A protein surface that mixes exposed hydrophobic side chains with charges of both signs poses a delicate problem: a binder must cover the greasy parts without stranding a charge or crowding like charges together. Here that surface belonged to human melanoma-derived growth regulatory protein, and the binder was an antibody Fv. All structures and binding outcomes were computed, not measured.

Target sequence: GPMPKLADRKLCADQECSHPISMAVALQDYMAPDCRFLTIHRGQVVYVFSKLKGRGRLFWGGSVQGDYYGDLAARLGYFPSSIVREDQTLKPGKVDVKTDKWDFYCQ

Starting antibody: VH: QVQLVQSGAEVKKPGASVKVSCKAFGYTFEDSNIHWVRQAPGQGLEWVGWIHIMFGIINYAQKFQGRVTMTRDTSISTAYMELSRLRSDDTAVYYCARGDNDIDDEDNEHYWGQGTMVTVSS VL: DIQMTQSPSSVSASVGDRVTIACRASQSIGKYLNWYQQRPGKAPQLLIYAASKLQSGVPSRFSGSGSGTDFTLTINSLQPEDFATYYCQQFYDYPYTFGGGTKLEIK

Predicted structure:
């Protein structure tokens, strides 16, 4: 079900947040504390789809490479931005988008 | 005004532990990471580790693994670094610092505490 | 661990001079490098992040350049308050190591 919002606004590559902003490499393991968040392991590549603004700004939304197109449906979740190294080359322009209840939905 | 205020100087004997505090003012403490950096007298800076305040996620430099513990108390906006089994080469000024690596975040501001001198001598 | 080597270890200069300080990484670190200023008896302060980006409130006489393994901090038209020790630090991978420092002294 819906969970408390981490932020009211986010930055995305497009209005639908359907394209990645960037790719990042995990520098350490992170175990999701609930279904809003993404479990990642050191060395995994993460596609970044959104960057939360204001409150919650230390969290990015994305999916682990492989899970994006694998036998598990694309798993979007939040993870601490401070535990990844973002690829600094060729990033798309970003747009400011309002979050909604589905951004923080937990099944 | 954003400020990090650290606890006062400490003198310890070898084998003891020290716990340094870092109290945040002027911003939402939970929306930060705190790094700990030390500087031995007359020497350069050495990264000890960091803590994600909201979730308590940590990373310690390997040389401190097993001797350092980083914690926080969000109710009083305070981060802590505890170093155990002290030895003379742990004598240093210990700094806390706020900041992160997202170059796209306009709210990513860096601030340092004033430092805490820890002297380990017999 | 990624070693960061600064040169020179000290430099004497006069007010108004242009000073260049070098930092070399033991492996490529992209642009994941910060520069700090530490005045005597004070905590360090961030000057430059991401190799070349000027931190808010830092005078424009400071600039940074480089990527990969070789980085430079330049101070144009030195001021009395610039006499300090300067450190580089990499943020490519743990542990986040510093250079040995460059002490800038008045001539």
């Amino acid at each position: 079900g819906p969970m408390p919002k981490l932020a009211d606004r986010k930055l995305c590559a497009d209005q639908e947040c359907s394209h990645p902003i960037s790719m990042a490499v995990a520098l350490q393991d992170y175990m999701a504390p609930d279904c809003r968040f993404l479990t990642i392991h050191r060395g995994q590549v993460v596609y970044v789809f959104s960057k939360l603004k204001g409150r919650g700004r230390l969290f990015w939304g994305g999916s682990v490479q492989g899970d994006y197109y694998g036998d598990l449906a694309a798993r979007l979740g939040y993870f601490p931005s401070s535990i990844v190294r973002e690829d600094q080359t060729l990033k798309p322009g970003k747009v400011d988008v309002k979050t909604d209840k589905w951004d923080f939905y937990c099944q | 005004q954003v400020q990090l205020v650290q606890s006062g100087a400490e003198v310890k004997k070898p084998g003891a532990s020290v716990k340094v505090s870092c109290k945040a003012f002027g911003y939402t403490f939970e929306d930060s990471n705190i790094h700990w950096v030390r500087q031995a007298p007359g020497q350069g800076l050495e990264w000890v580790g960091w803590i994600h305040i909201m979730f308590g996620i940590i990373n310690y430099a390997q040389k401190f693994q097993g001797r350092v513990t980083m914690t926080r108390d969000t109710s009083i906006s305070t981060a802590y670094m505890e170093l155990s089994r002290l030895r003379s080469d742990d004598t240093a000024v210990y700094y806390c610092a706020r900041g992160d690596n997202d170059i796209d975040d306009e709210d990513n501001e860096h601030y340092w505490g004033q430092g805490t001198m820890v002297t380990v001598s017999s | 661990d990624i070693q960061m080597t600064q040169s020179p270890s000290s430099v004497s200069a006069s007010v108004g001079d242009r000073v260049t300080i070098a930092c070399r990484a033991s492996q490529s670190i992209g642009k994941y490098l910060n520069w700090y200023q530490q005045r005597p008896g004070k905590a360090p302060q961030l000057l430059i992040y991401a190799a070349s980006k000027l931190q808010s409130g830092v005078p424009s006489r400071f600039s940074g350049s480089g990527s990969g393994t070789d980085f430079t901090l330049t101070i144009n038209s030195l001021q009395p308050e610039d006499f300090a020790t300067y450190y580089c630090q990499q943020f490519y991978d743990y542990p986040y190591t510093f250079g040995g420092g460059t002490k800038l002294e008045i001539k």

Antibody residues carry HC or LC for the heavy or light chain, and unprefixed residues belong to the target. Numbering is sequential along each chain, not by an antibody scheme.

The first step was HC S32L/LC Y94Q, for which the model expected diminished binding. LC Gln94 kept the tyrosine's hydrogen bond to Gln28 but not its packing against Leu27 and Gln28. HC Leu32 only grazed the target, while HC Asp100 lost its salt bridge to Arg57. Either loss could have mattered.

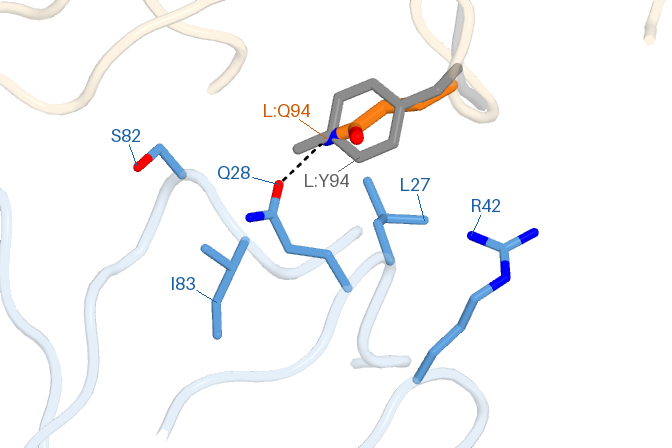
LC Y94Q is shown near Leu27 and Gln28, with the old side chain gray, the new one orange and target residues blue. Dashes in these pictures mark polar contacts in a single prediction; the description keeps to bonds found in a majority of the models.

Applied to the running best, HC W50T/LC Y32K was predicted to be roughly neutral and was not kept. The small HC Thr50 gave up tryptophan's contacts with Ser82 and Ile83, while LC Lys32 traded packing on Arg85 for a salt bridge to Glu86. Gain and loss may have cancelled, though the pose also shifted.

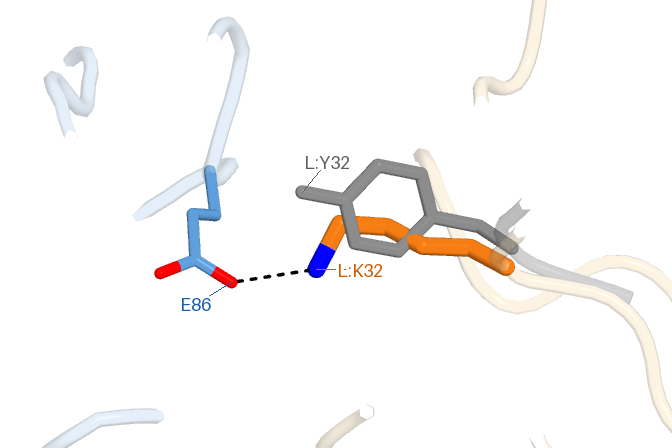
LC Y32K is shown beside Glu86, with the old binder laid onto the new pose.

The HC I57F/R98E variant was predicted to bind far less strongly than the running best. HC Phe57 added Ile83 to its neighbors, and HC Glu98 removed a positive charge near Arg57. Both looked helpful, but the links from HC Asp100 to Arg57 and HC Asn33 to Ser82 disappeared, perhaps outweighing them.

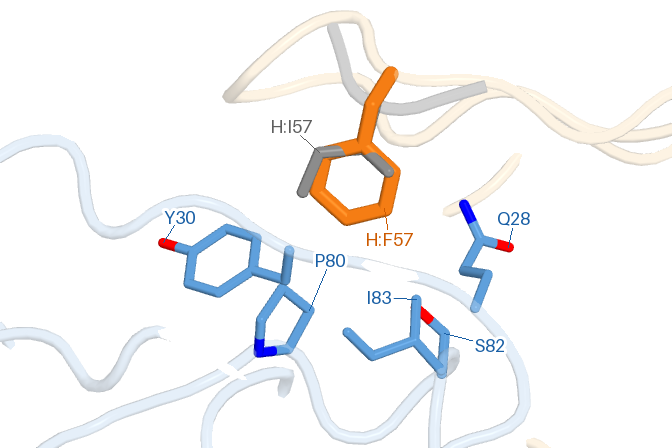
HC I57F is shown among Tyr30, Pro80 and Ile83.

With HC H52L/D104N, predicted binding rose, making this the running best. HC Leu52 lay against Pro80, whereas histidine had met Phe59. In CDR-H3, HC Asp104 had paired with Lys91 but sat near the acidic Glu86; asparagine gave up that salt bridge and hydrogen-bonded to Glu86. Relieved repulsion, better hydrophobic fit or both could explain the gain.

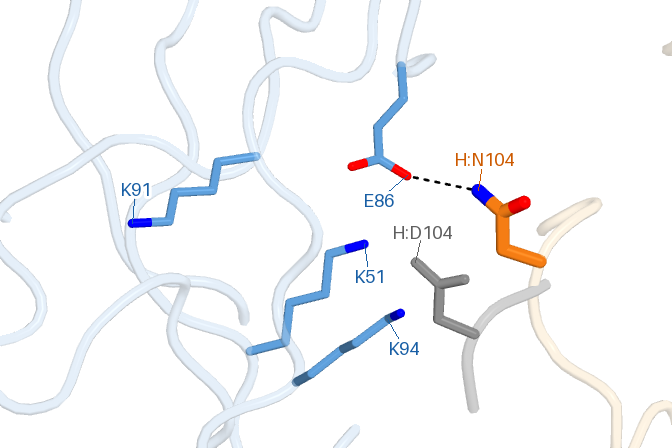
HC D104N is shown near Glu86 and Lys91.

The computed outcome of HC M54L/LC D93G was a large loss. HC Leu54 still touched Phe59, as methionine had, but glycine erased the salt bridge from LC Asp93 to Arg42 and may also have loosened CDR-L3.

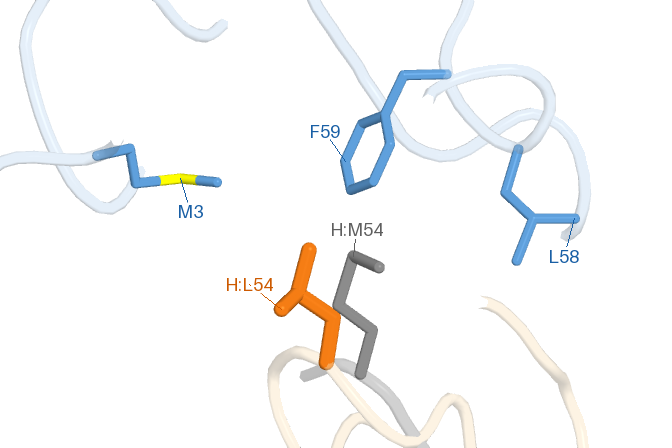
HC M54L is shown beside Leu58 and Phe59.

The model's verdict on HC W50Q/LC Y32D was sharply reduced binding. HC Gln50 lost tryptophan's contact with Ser82, and LC Asp32 lost tyrosine's packing on Arg85 and hydrogen bond to the Glu86 backbone. Short polar groups apparently filled the space of these rings poorly.

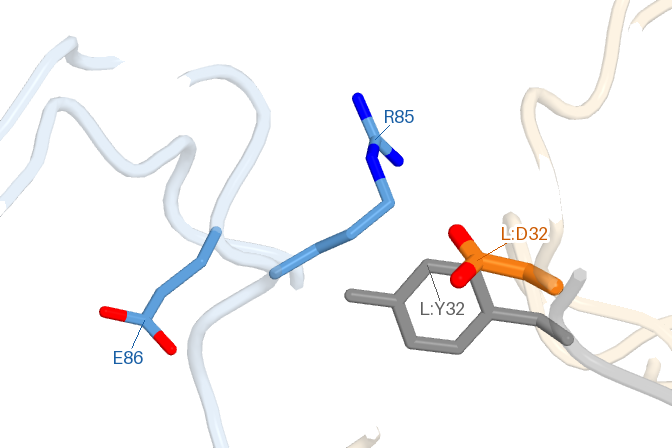
LC Y32D is shown with Arg85 and Glu86.

Given HC S32F/I57W, the model expected much weaker binding. HC Phe32 reached Arg57, and HC Trp57 touched Asp29 as well as Tyr30, but the neighboring HC Ile58 lost its backbone hydrogen bond to Gln28. The added bulk may have displaced CDR-H2.

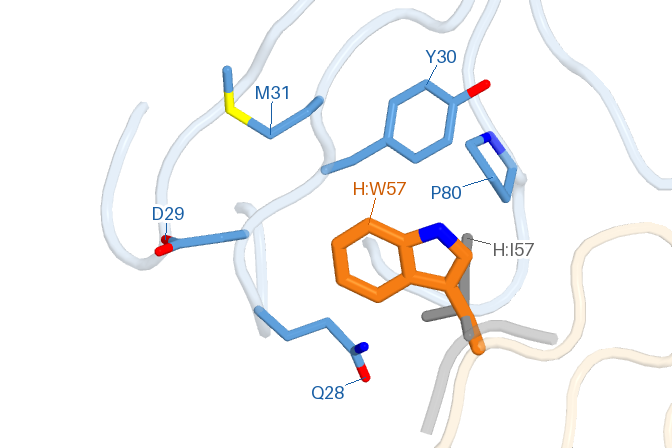
HC I57W is shown near Gln28, Asp29 and Tyr30.

The next step, HC I58N/LC Y94H, disfavored binding in the model. HC Asn58 lost the backbone hydrogen bond to Gln28, and LC His94 preserved tyrosine's packing but not its bond to that same residue. A new bond from HC Trp50 to Gln28 seemingly did not compensate.

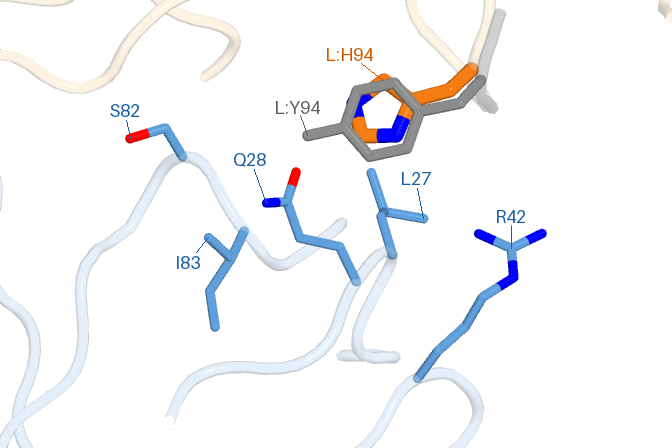
LC Y94H is shown beside Leu27 and Gln28.

The HC N33Y/L52F variant was computed to bind far more weakly than the running best. HC Tyr33 extended asparagine's hydrogen bonding from Ser82 to Ser81 and the Leu58 backbone, while HC Phe52 added Leu58 and Phe59 to its Pro80 contact. Although LC Tyr92 lost a bond to Arg85, the contacts did not explain so large a decline.

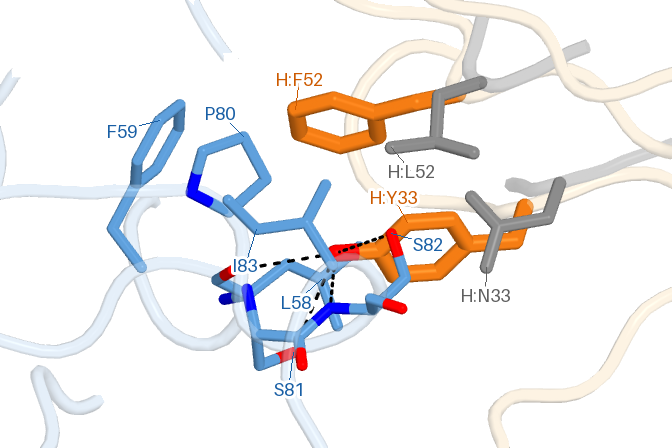
HC N33Y/L52F is shown among Leu58, Phe59, Pro80 and Ser82.

With HC I58T/N104D, predicted binding dropped. HC Thr58 kept the backbone bond to Gln28. HC Asp104 regained Lys91 but again set a negative charge beside Glu86, suggesting that this salt bridge was not worth the repulsion.

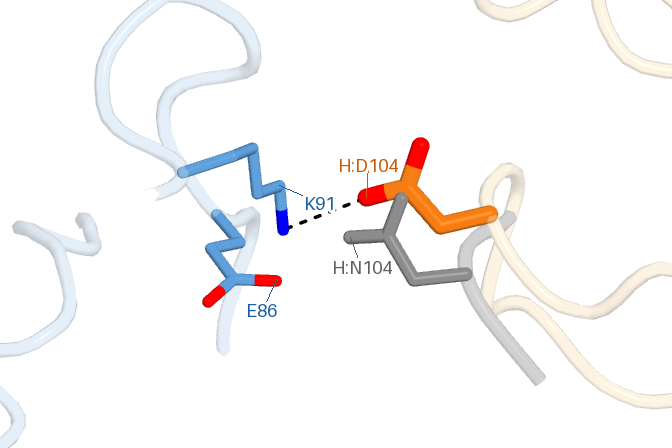
HC N104D is shown with Glu86 and Lys91.

The modelled outcome of HC W50Q/LC Y32W was a loss. HC Gln50 again let go of Ser82, while LC Trp32 lay against Arg85 and Glu86 without tyrosine's hydrogen bond. The decline was milder than with HC W50Q/LC Y32D, so tryptophan suited this position better than aspartate, plausibly by preserving packing without adding an acid near Glu86.

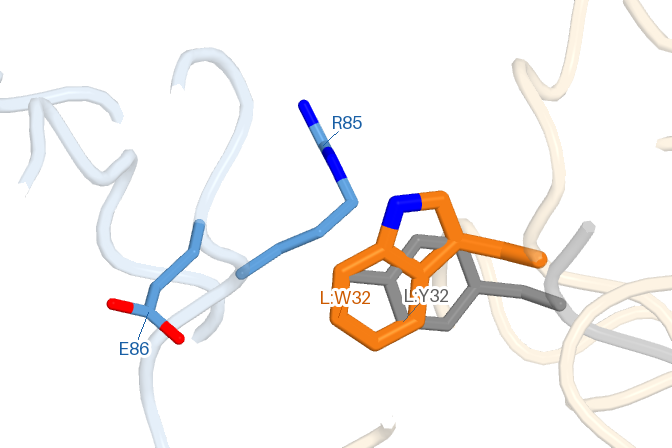
LC Y32W is shown beside Arg85 and Glu86.

The verdict on HC L52N/N59Q was greatly reduced predicted binding. HC Asn52 only brushed Pro80, where leucine had packed, and HC Gln59 remained as marginal to Gln28 as asparagine had been. Since leucine and asparagine are similar in size, polarity at HC position 52 was a likely problem.

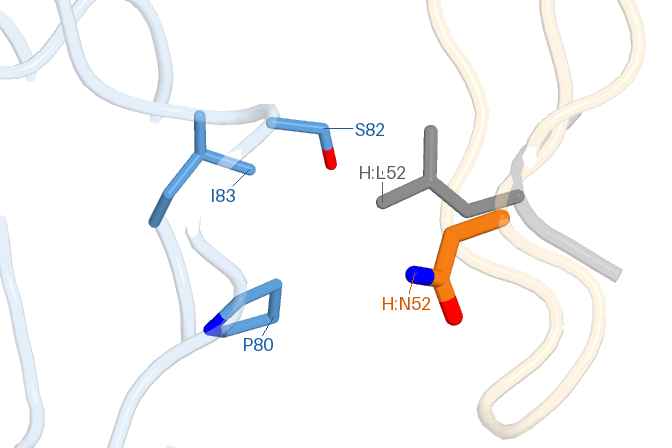
HC L52N is shown near Pro80, Ser82 and Ile83.

For HC E30F/LC Y92D, the model expected greatly diminished binding. HC Phe30 found no stable partner, where glutamate had skimmed Leu58. LC Asp92 replaced a hydrogen bond to Arg85 with a salt bridge, yet HC Asn33 and HC Trp50 both lost Ser82. Those losses or the unpartnered ring may have outweighed the new charge pair.

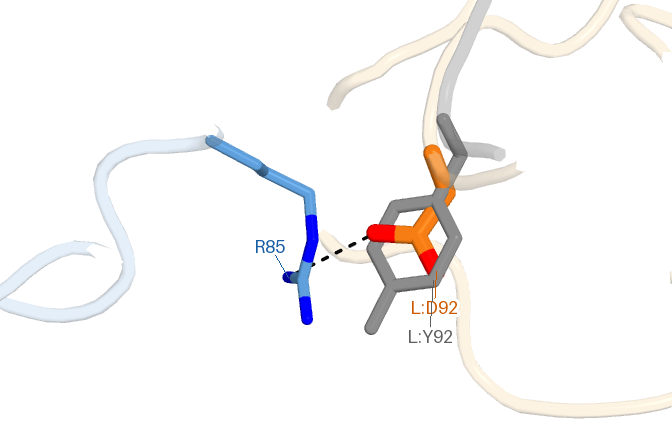
LC Y92D is shown with Arg85.

Applied to the running best, HC F55M/I58T slightly favored predicted binding and was carried forward. HC Met55 touched both Phe37 and Phe59, where phenylalanine had reached only Phe59, and HC Thr58 retained the backbone bond to Gln28. A flexible side chain may have fitted this aromatic patch a little better.

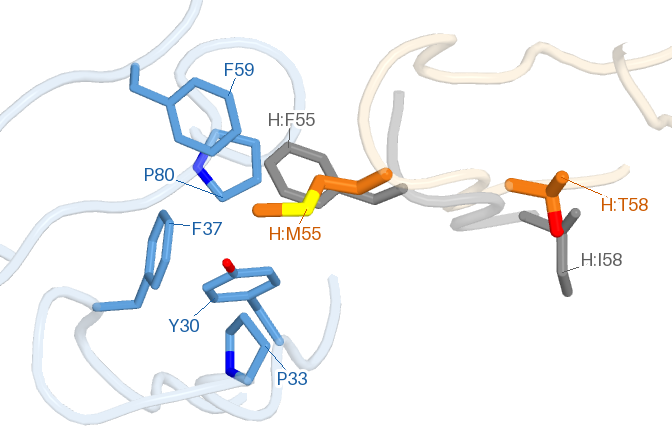
HC F55M/I58T is shown with Tyr30, Phe37 and Phe59.

The HC M55Q/T58I variant was predicted to bind more strongly than the running best and replaced it. HC Gln55 left Phe37, kept Phe59, and both packed against and hydrogen-bonded to Tyr30. Because HC Ile58 was restored, this step and the preceding one together isolated HC F55Q as beneficial, probably because the amide could engage tyrosine's polar side.

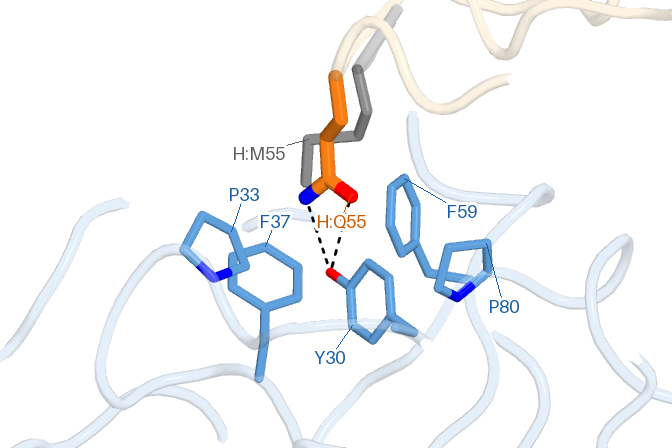
HC M55Q is shown among Tyr30, Phe37 and Phe59.

Given HC L52E/Q55F, modelled binding fell steeply. HC Phe55 exchanged the Tyr30 bond for contact with Phe37, and HC Glu52 lost leucine's packing on Leu58 and Pro80. Besides undoing a favorable mutation, this step probably paid for placing a charge against a hydrophobic patch.

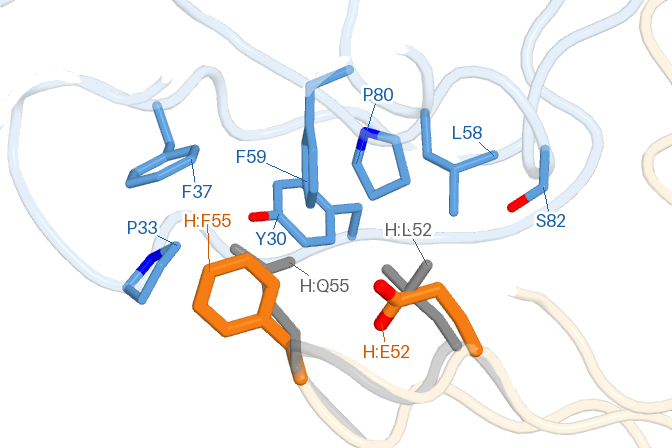
HC L52E/Q55F is shown with Tyr30, Phe37, Leu58, Phe59 and Pro80.

The predicted outcome of HC S32D/M54L was a loss. HC Asp32 formed a salt bridge to Arg57 and packed against Leu58, which serine had scarcely reached, while HC Leu54 kept Phe59. Apart from a lost bond between LC Tyr92 and Arg85, the contacts offered little explanation.

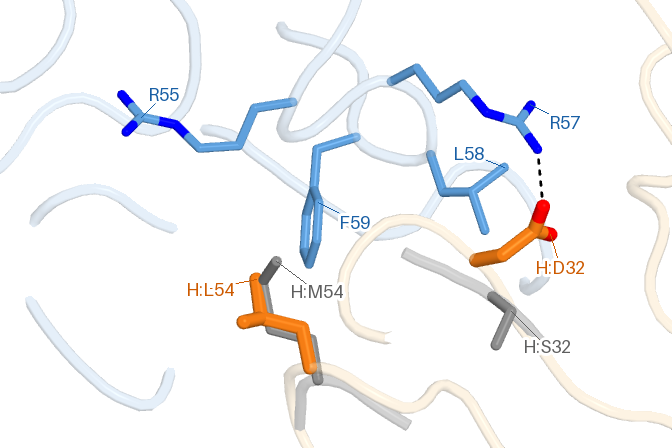
HC S32D/M54L is shown near Arg57, Leu58 and Phe59.

The best design overall carried HC H52L/F55Q/D104N with an unchanged light chain, and was predicted to bind far better than the starting antibody.

Final antibody: VH: QVQLVQSGAEVKKPGASVKVSCKAFGYTFEDSNIHWVRQAPGQGLEWVGWILIMQGIINYAQKFQGRVTMTRDTSISTAYMELSRLRSDDTAVYYCARGDNDINDEDNEHYWGQGTMVTVSS VL: DIQMTQSPSSVSASVGDRVTIACRASQSIGKYLNWYQQRPGKAPQLLIYAASKLQSGVPSRFSGSGSGTDFTLTINSLQPEDFATYYCQQFYDYPYTFGGGTKLEIK

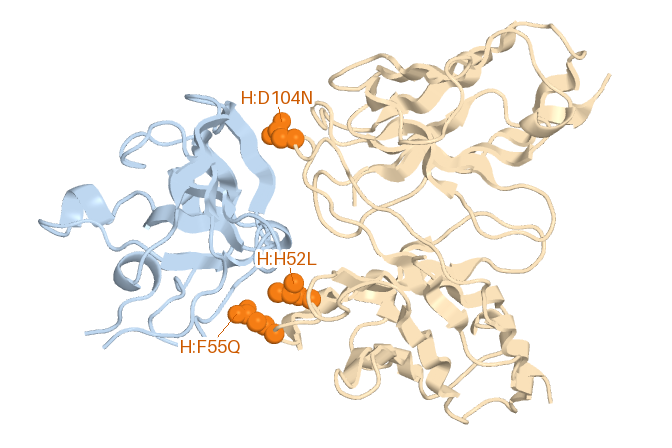
The final complex is shown with the target pale blue, the binder pale orange and the HC H52L/F55Q/D104N side chains as orange spheres.

The predictions favored a CDR-H2 that covered the hydrophobic patch with moderately sized side chains: HC Leu52 on Leu58 and Pro80, HC Met54 on Phe59 and HC Ile57 on Tyr30, alongside the larger HC Trp50 on Ser82 and Ile83. They favored neutral amides for hydrogen bonding, with HC Gln55 meeting Tyr30 and HC Asn104 meeting Glu86. In the light chain, they supported keeping LC Tyr32 and LC Tyr92 against Arg85, the acidic LC Asp93 opposite Arg42, and LC Tyr94 holding Gln28 together with the HC Ile58 backbone.

They disfavored designs with asparagine or glutamate at HC 52, acids near Glu86, aromatic bulk at HC 33 or 57, or replacements for HC Ser32, although paired mutations left individual blame uncertain. An extra contact or salt bridge was not in itself a sign of better predicted binding.